Swapping antibody residues against a bacterial N-acetyltransferase

The target, [ribosomal protein bS18]-alanine N-acetyltransferase: MITKLSIANIEEIIKIEESSFDNPWTRNQFTDSCKKFNKYLNFVYNDTSKVIGYLISEIILDEVHLYKIVVSKNNQNNKVGSKLLKFMIEECKKLNKIRVCLEVDSQNSNAIKLYKQFGFLTVGTRNKYYGNNDAILMDLGL

The starting antibody Fv: VH: QVQLQQPGAELVKPGASVKVSCKASGYNFIHRSIYWVKQRPGQGLEWIGRIGLENGRTNYNQKFKGKATLTVDKSSSTAYMQLSSLTSEDSAVYYCAIHLTHRKKPKAYWGQGTSVTVSS VL: DIVMTQSQKFMSTSVGDRVSVTCKASQNIYGRIAWYQQKPGQSPKALIYSADNRFSGVPDRFTGSGSGTDFTLTISNVQSEDLAEYFCQQLFGLAWTFGAGTKLELK

Predicted structure:
């Protein structure tokens, strides 16, 4: 079940974030995104009563910028990321947004494959934006 | 340089139709939309609707359904707004606008406006 | 439709002053508001989005604030080039309606 991300979810999300990344988002970054729900469009994927994935995005005028889709390591083969992305895209359509865009590490082949499956197109690159790796810029028109 | 180019003026008769163009240039406009705004002399702004420059998808202010029809020529990145069954209430300046975002910082671009005058 | 009310049609000010233009929405718009400047014979110029974020190239003396239904555009240290009409626009509803405008005039 996918629900809006709230303050009550933060502790579970931080555990997933810290286990998933060498440079995780801080507690304050997550907390700020919850308090600024007028600027953010964030979701959690619940399995029973446990958060197993989350999505972070920001509304900027008529478009939405996708920042994160994260799935706990024990649940990565259950299409949780795909379901989160599909849900977010449908919410963007309900909000009359015209475009979803993102930046992804060129070495994150699984994420890029997922985005291409949803119809995202590569629209640019940033040279060595992720240390030694390029950023791939991708867009989906709504 | 990003530009939205509109014709300066259109003089039309009551009951006729007029088609106002908005040519976008200077950027890759895939997945971008043109917005249309009406401004009568000495009055405020009215949002008419939007059209996607690639996919042709539209959203209209309900007030303008039946009055305005938005179309696009994607090969030239040109949006069109057709106003039908013209009356004196349609005499206004019509702007097109676009938002382009770079690194989460938006910038707005507006056409110079087309002055439509409905006169017998 | 969501109605955006700018209760002051005209405001008088002097160069160097601090002035605030207000806008009230008919319902909660969750900070999805933009502000525009328009000078006679010119197209509107975007100033603020998402209640408090400046568009690229907008001077720091323009600040946006507010939440819920009540929003404010503040111009600190007013310059002669700031004498213009100011419009708010909500981007929450299905039709993105504008306020009627507030004209800032030199005293």
């Amino acid at each position: 079940m996918i629900t809006k991300l709230s303050i009550a979810n933060i502790e579970e999300i931080i555990k997933i974030e810290e286990s998933s990344f060498d440079n995780p988002w801080t507690r304050n970054q997550f907390t700020d995104s919850c308090k600024k729900f007028n600027k953010y469009l964030n979701f959690v994927y619940n399995d029973t009563s446990k958060v197993i994935g989350y999505l972070i995005s920001e509304i900027i005028l008529d478009e939405v910028h996708l920042y994160k889709i994260v799935v706990s390591k024990n649940n990565q083969n259950n299409k949780v990321g795909s379901k989160l992305l599909k849900f977010m895209i449908e919410e963007c359509k309900k909000l009359n947004k015209i475009r979803v865009c993102l930046e992804v590490d060129s070495q994150n082949s699984n994420a890029i494959k997922l985005y291409k499956q949803f119809g995202f197109l590569t629209v640019g690159t940033r040279n060595k934006y992720y240390g030694n790796n390029d950023a791939i810029l991708m867009d989906l028109g709504l | 340089q990003v530009q939205l180019q509109q014709p300066g003026a259109e003089l039309v008769k009551p009951g006729a139709s007029v088609k106002v163009s908005c040519k976008a240039s200077g950027y890759n406009f895939i997945h971008r939309s043109i917005y249309w705004v009406k401004q009568r002399p000495g009055q405020g702004l009215e949002w008419i609707g939007r059209i996607g420059l690639e996919n042709g998808r539209t959203n209209y202010n309900q007030k303008f359904k039946g009055k305005a029809t938005l179309t696009v020529d994607k090969s030239s990145s040109t949006a069109y707004m057709q106003l039908s069954s013209l009356t004196s209430e349609d005499s206004a300046v019509y702007y097109c606008a676009i938002h382009l975002t770079h690194r989460k910082k938006p910038k707005a671009y507006w056409g110079q406006g087309t002055s439509v005058t409905v006169s017998s | 439709d969501i109605v955006m009310t700018q209760s002051q049609k005209f405001m008088s000010t002097s160069v160097g002053d601090r002035v605030s233009v207000t806008c009230k929405a008919s319902q909660n718009i969750y900070g999805r508001i933009a502000w525009y400047q328009q000078k006679p014979g010119q197209s509107p110029k975007a100033l603020i989005y998402s209640a408090d974020n400046r568009f690229s190239g907008v001077p720091d003396r323009f600040t946006g604030s507010g939440s819920g239904t009540d929003f404010t555009l503040t111009i600190s240290n007013v310059q002669s080039e700031d004498l213009a009409e100011y419009f708010c626009q909500q981007l929450f509803g299905l039709a993105w309606t504008f306020g009627a405008g507030t004209k800032l005039e030199l005293k």

The site centred on target I60, L61, D62 and E63, with N38 and K39 on one flank and I98, R99 and D139 to L142 on another. Numbering runs sequentially along each chain, without an antibody scheme. All structures and effects on binding were computed, not measured. Each round modified the incumbent, the best design so far.

1. The variant with heavy-chain H to K at position 31 and R to K at position 32 was predicted to bind far worse. H31 had rested against target R99, L121 and D139 to G141, and R32 had formed a salt bridge with target E63. The variant could not be placed reliably, so its contacts offered no explanation. The starting design stayed.

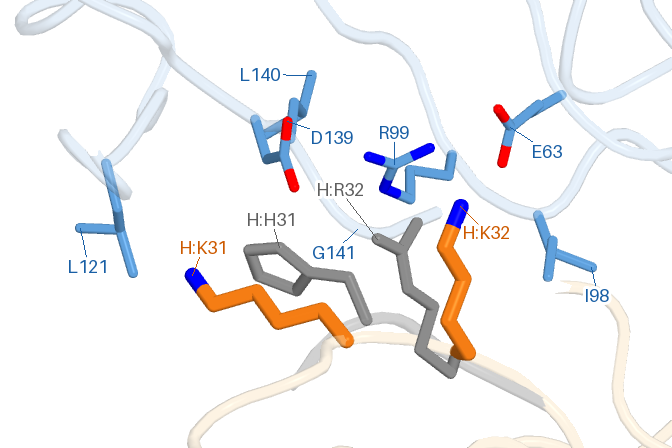
Heavy-chain H31K and R32K laid onto the earlier pose near target E63, R99 and D139, with old side chains gray, new ones orange and target residues blue. The close-ups each come from a single predicted structure, whose polar contacts are dashed; the text follows the consensus of the predictions, so the two can differ.

2. With light-chain Y to R at position 49, F to Y at 55, L to N at 91 and L to Y at 94, predicted binding was weaker than the incumbent's. R49 kept target L61 but lost I60, perhaps because a charged side chain covers a hydrophobic patch poorly. Y55 still met L61, N91 made no steady contact, and Y94 gained a backbone hydrogen bond to target N96. Heavy-chain R32 lost its salt bridge. All four swaps were discarded.

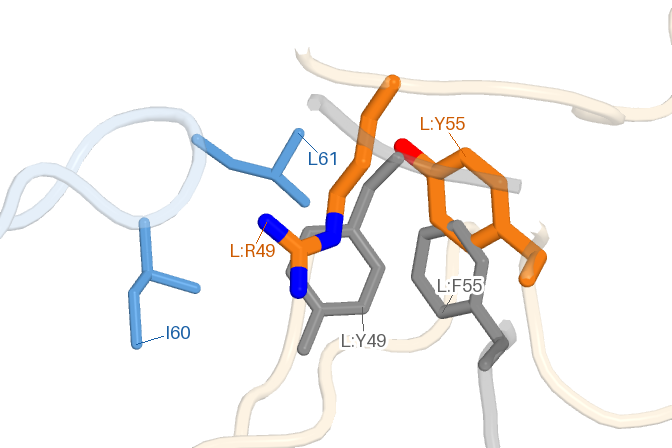
Light-chain Y49R and F55Y with target I60 and L61.

3. For heavy-chain S to V at position 33 with light-chain F to V at position 55, modelled binding strength persisted. V33 lay against target I98 as serine had, while V55 no longer reached target L61. New hydrogen bonds from heavy-chain R50 and R57 to the target backbone may have compensated. The incumbent remained.

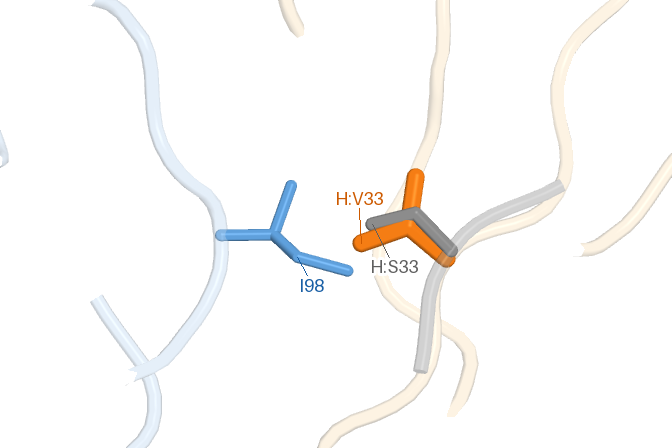
Heavy-chain S33V with target I98.

4. The outcome of heavy-chain H to Y at position 99 and K to R at position 104 was a predicted gain in binding. Y99 kept histidine's contact with target L61, and R104 kept target Y67 while leaving I60. Light-chain L91 also settled against L61. A larger ring and arginine's flat guanidinium group may have fitted these surfaces better, though neither swap was tested alone. This became the incumbent.

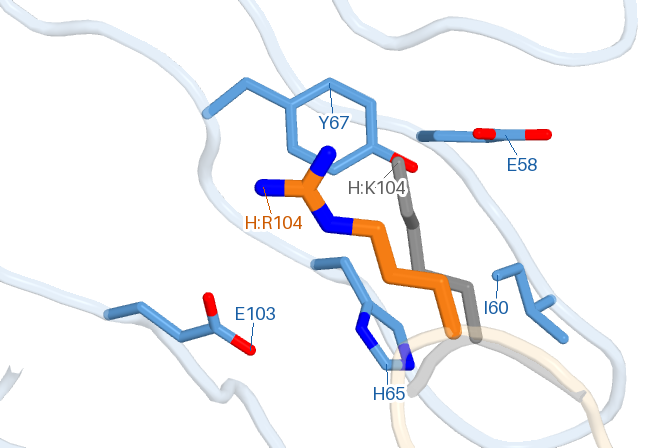
Heavy-chain K104R with target I60, H65 and Y67.

5. After heavy-chain R to L at position 57 and Y to F at position 99, computed binding held. Leucine could not reproduce arginine's hydrogen bond to the backbone of target L142. F99 still leaned on target L61, suggesting that tyrosine's hydroxyl was dispensable. Neither swap was kept.

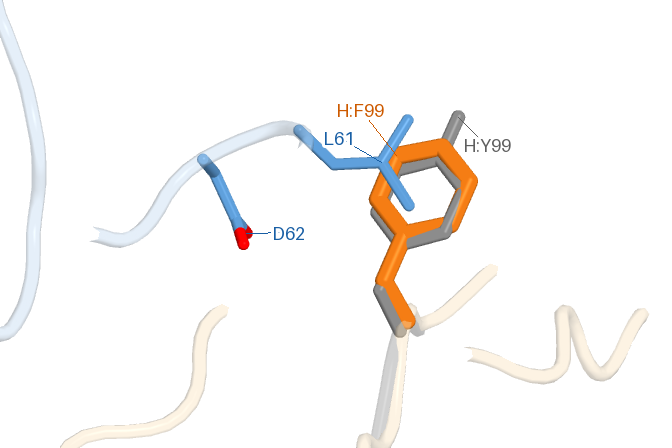
Heavy-chain Y99F with target L61 and D62.

6. The variant with heavy-chain S to A at position 33, plus light-chain Y to G at 30, R to Q at 32 and N to D at 53, was predicted to bind better. A33 sat closer against target I98, while G30, like the tyrosine, only grazed target N38. Q32 preserved a hydrogen bond to the N38 backbone, added one to target K97 and contacted I59. A neutral amide plausibly suited that lysine's neighbourhood better than arginine. D53 turned a hydrogen bond with target K39 into a salt bridge, despite nearby target E58. All four entered the new incumbent, their separate contributions unresolved.

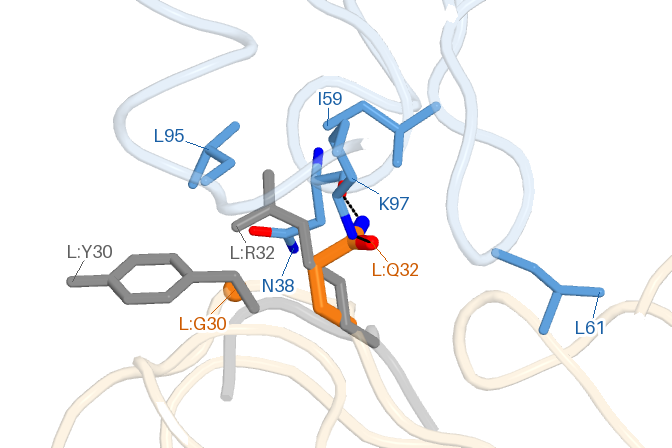
Light-chain R32Q and Y30G with target N38, I59 and K97.

7. With heavy-chain H to K at position 31 and light-chain S to D at position 50, modelled binding was weaker. Of histidine's target partners, R99 and D139 to G141, lysine retained only D139. D50 left target K39 for I60 and a hydrogen bond to the L61 backbone, perhaps at the cost of placing charge on a hydrophobic patch. Heavy-chain T101 lost its hydrogen bond to target E63. The pair was dropped.

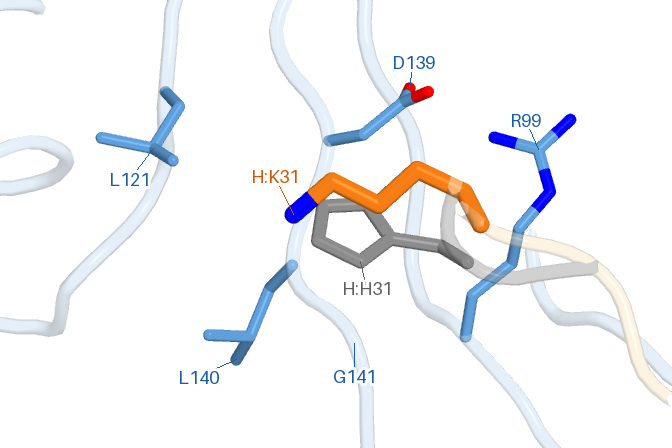
Heavy-chain H31K with target R99, L121 and D139 to G141.

8. For heavy-chain I to L at position 30 with light-chain D to Y at position 53, predicted strength stayed level. Both aliphatic residues merely brushed target L121 and V123. Y53 gave up the salt bridge to target K39 but also removed the like-charge pairing with E58, so the effects may have cancelled. The incumbent stood.

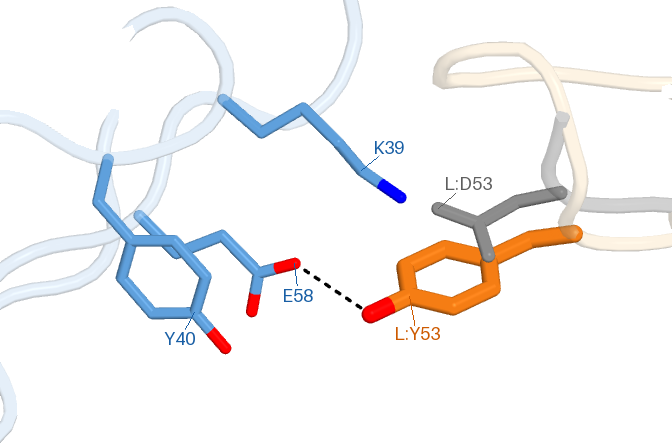
Light-chain D53Y with target K39, Y40 and E58.

9. Heavy-chain P to V at position 106 and light-chain F to V at position 92 brought no real change in computed binding. V106 loosened proline's hold on target I60 and L61, V92 lost target L95, and light-chain Q32 lost its bond to target N38. The contacts did not explain why this was tolerated. Neither swap advanced.

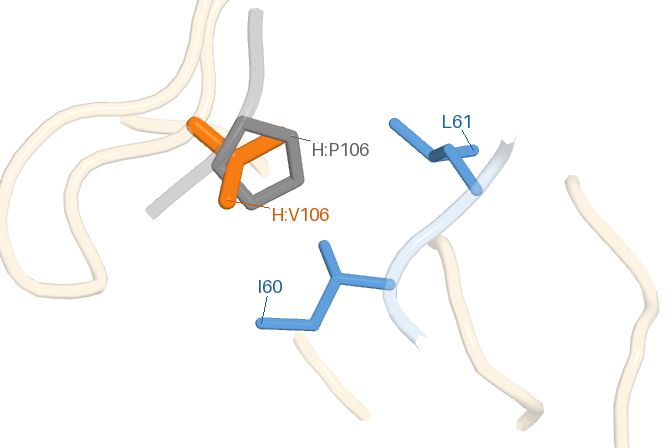
Heavy-chain P106V with target I60 and L61.

10. Following heavy-chain H to K at position 31 and Y to F at position 99, predicted binding held. K31 touched target D139 and G141 but not R99 or L140, while F99 added target D62 to its L61 contact. Lysine at 31 was thus tolerable here, suggesting that its partner swaps mattered in rounds 1 and 7. The incumbent was retained.

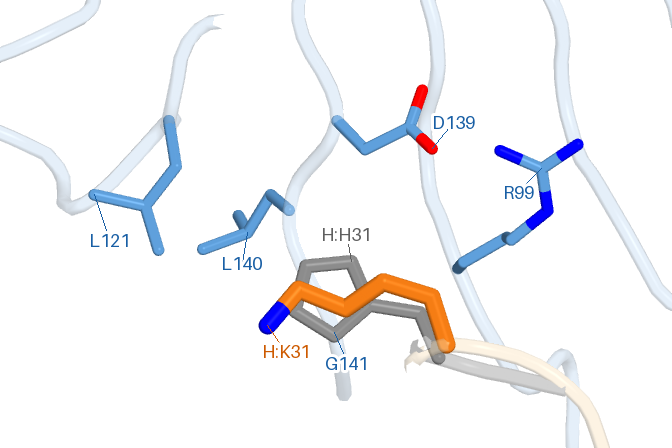
Heavy-chain H31K with target R99, D139, L140 and G141.

11. The variant with heavy-chain Y to L at position 35 and R to K at 104, plus light-chain Y to V at 49 and L to F at 91, was expected to bind far worse. L35 lacked tyrosine's hydrogen bond to target D62, K104 lost target H65, and V49 lost I60. F91 spread across target I59 to L61 but lost a backbone hydrogen bond to K97. Heavy-chain P106 and light-chain F55 came off L61, possibly crowded out by the new ring. The set was rejected.

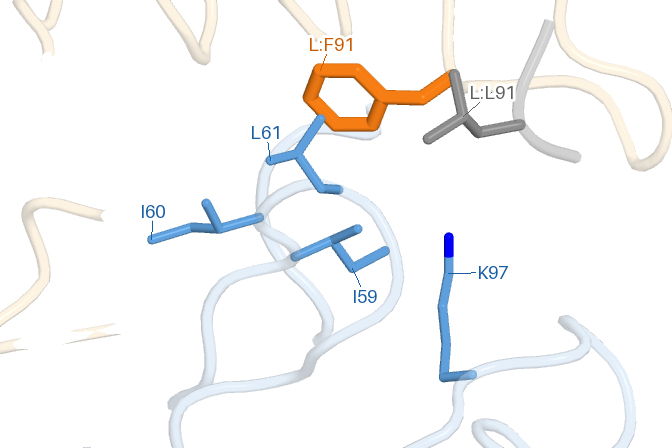
Light-chain L91F with target I59, I60, L61 and K97.

12. With heavy-chain Y to R at position 99, R to F at 103 and R to N at 104, plus light-chain Y to L at 49, predicted binding was far weaker, and the pose shifted. F103 left target R126 for H65, Y67 and C101 to E103, while N104 abandoned H65 and Y67 to hydrogen-bond with R126. R99 placed a charge against hydrophobic target L61, and L49 lost I60, as did heavy-chain P106. The new contacts apparently could not replace the old arrangement. Nothing was carried forward.

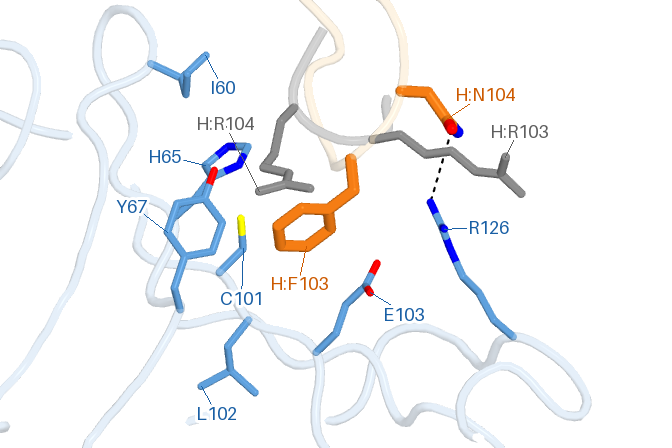
Heavy-chain R103F and R104N with target H65, Y67, E103 and R126.

13. For heavy-chain E to D at position 54 with light-chain G to D at position 30, computed strength was essentially unchanged. Neither acid at 54 steadily touched the target, and position 30 still only skimmed target N38. Both seemed too peripheral to matter, and the incumbent stayed.

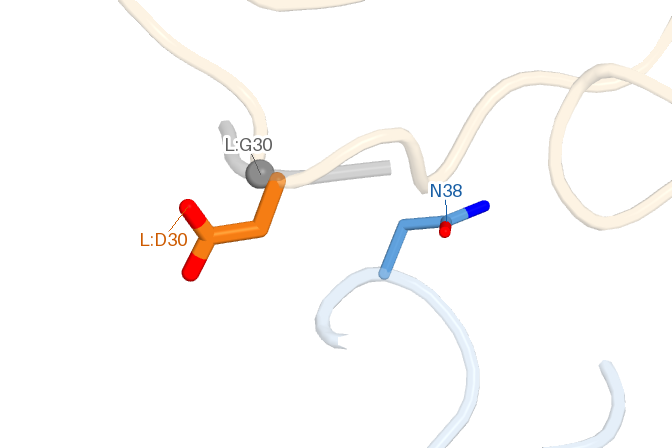
Light-chain G30D with target N38.

14. Heavy-chain R to L at position 103 and light-chain G to A at position 31 yielded no real change in predicted binding. L103 kept contact with target R126 without arginine's like charge, and A31 rested against target N38, which glycine had only grazed. The contacts did not reveal why these changes brought no gain. Neither was adopted.

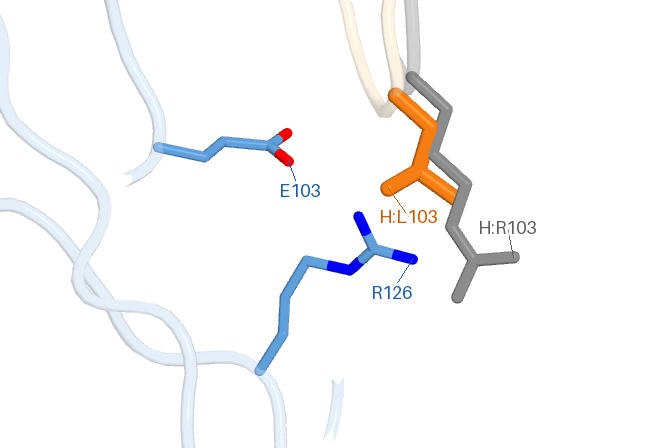
Heavy-chain R103L with target E103 and R126.

The best design came from round 6 and was predicted to bind better than the start. It carried heavy-chain A33, Y99 and R104 with light-chain G30, Q32 and D53.

Its sequence: VH: QVQLQQPGAELVKPGASVKVSCKASGYNFIHRAIYWVKQRPGQGLEWIGRIGLENGRTNYNQKFKGKATLTVDKSSSTAYMQLSSLTSEDSAVYYCAIYLTHRRKPKAYWGQGTSVTVSS VL: DIVMTQSQKFMSTSVGDRVSVTCKASQNIGGQIAWYQQKPGQSPKALIYSADDRFSGVPDRFTGSGSGTDFTLTISNVQSEDLAEYFCQQLFGLAWTFGAGTKLELK

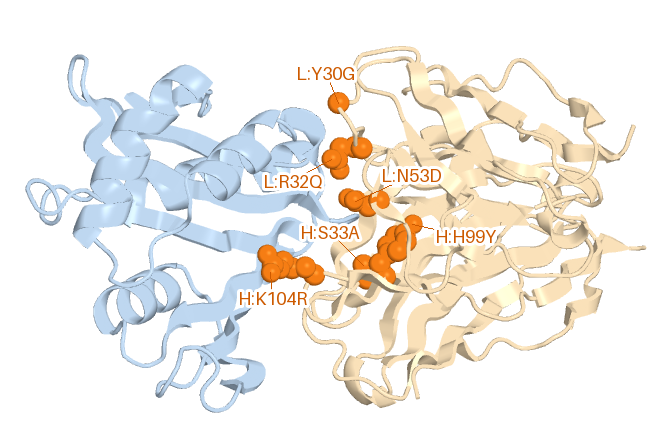
The final complex, target pale blue and antibody pale orange, with side chains that differ from the start as orange spheres.

The predictions favored covering target I60 and L61 with an aromatic ring at heavy-chain 99, tyrosine at light-chain 49 and leucine at light-chain 91. Around that core, they favored heavy-chain Y35 bonding to target D62, heavy-chain R104 against target H65 and Y67, and neutral, polar light-chain Q32 between target N38 and K97. Heavy-chain 30, 54 and 57 and light-chain 30 and 53 appeared permissive. Although grouped swaps left individual blame uncertain, the predictions argued against adding charge beside I60 and L61, shortening heavy-chain 35 or 104, or replacing light-chain Y49, whose three substitutes all lost I60 in designs modelled as weaker.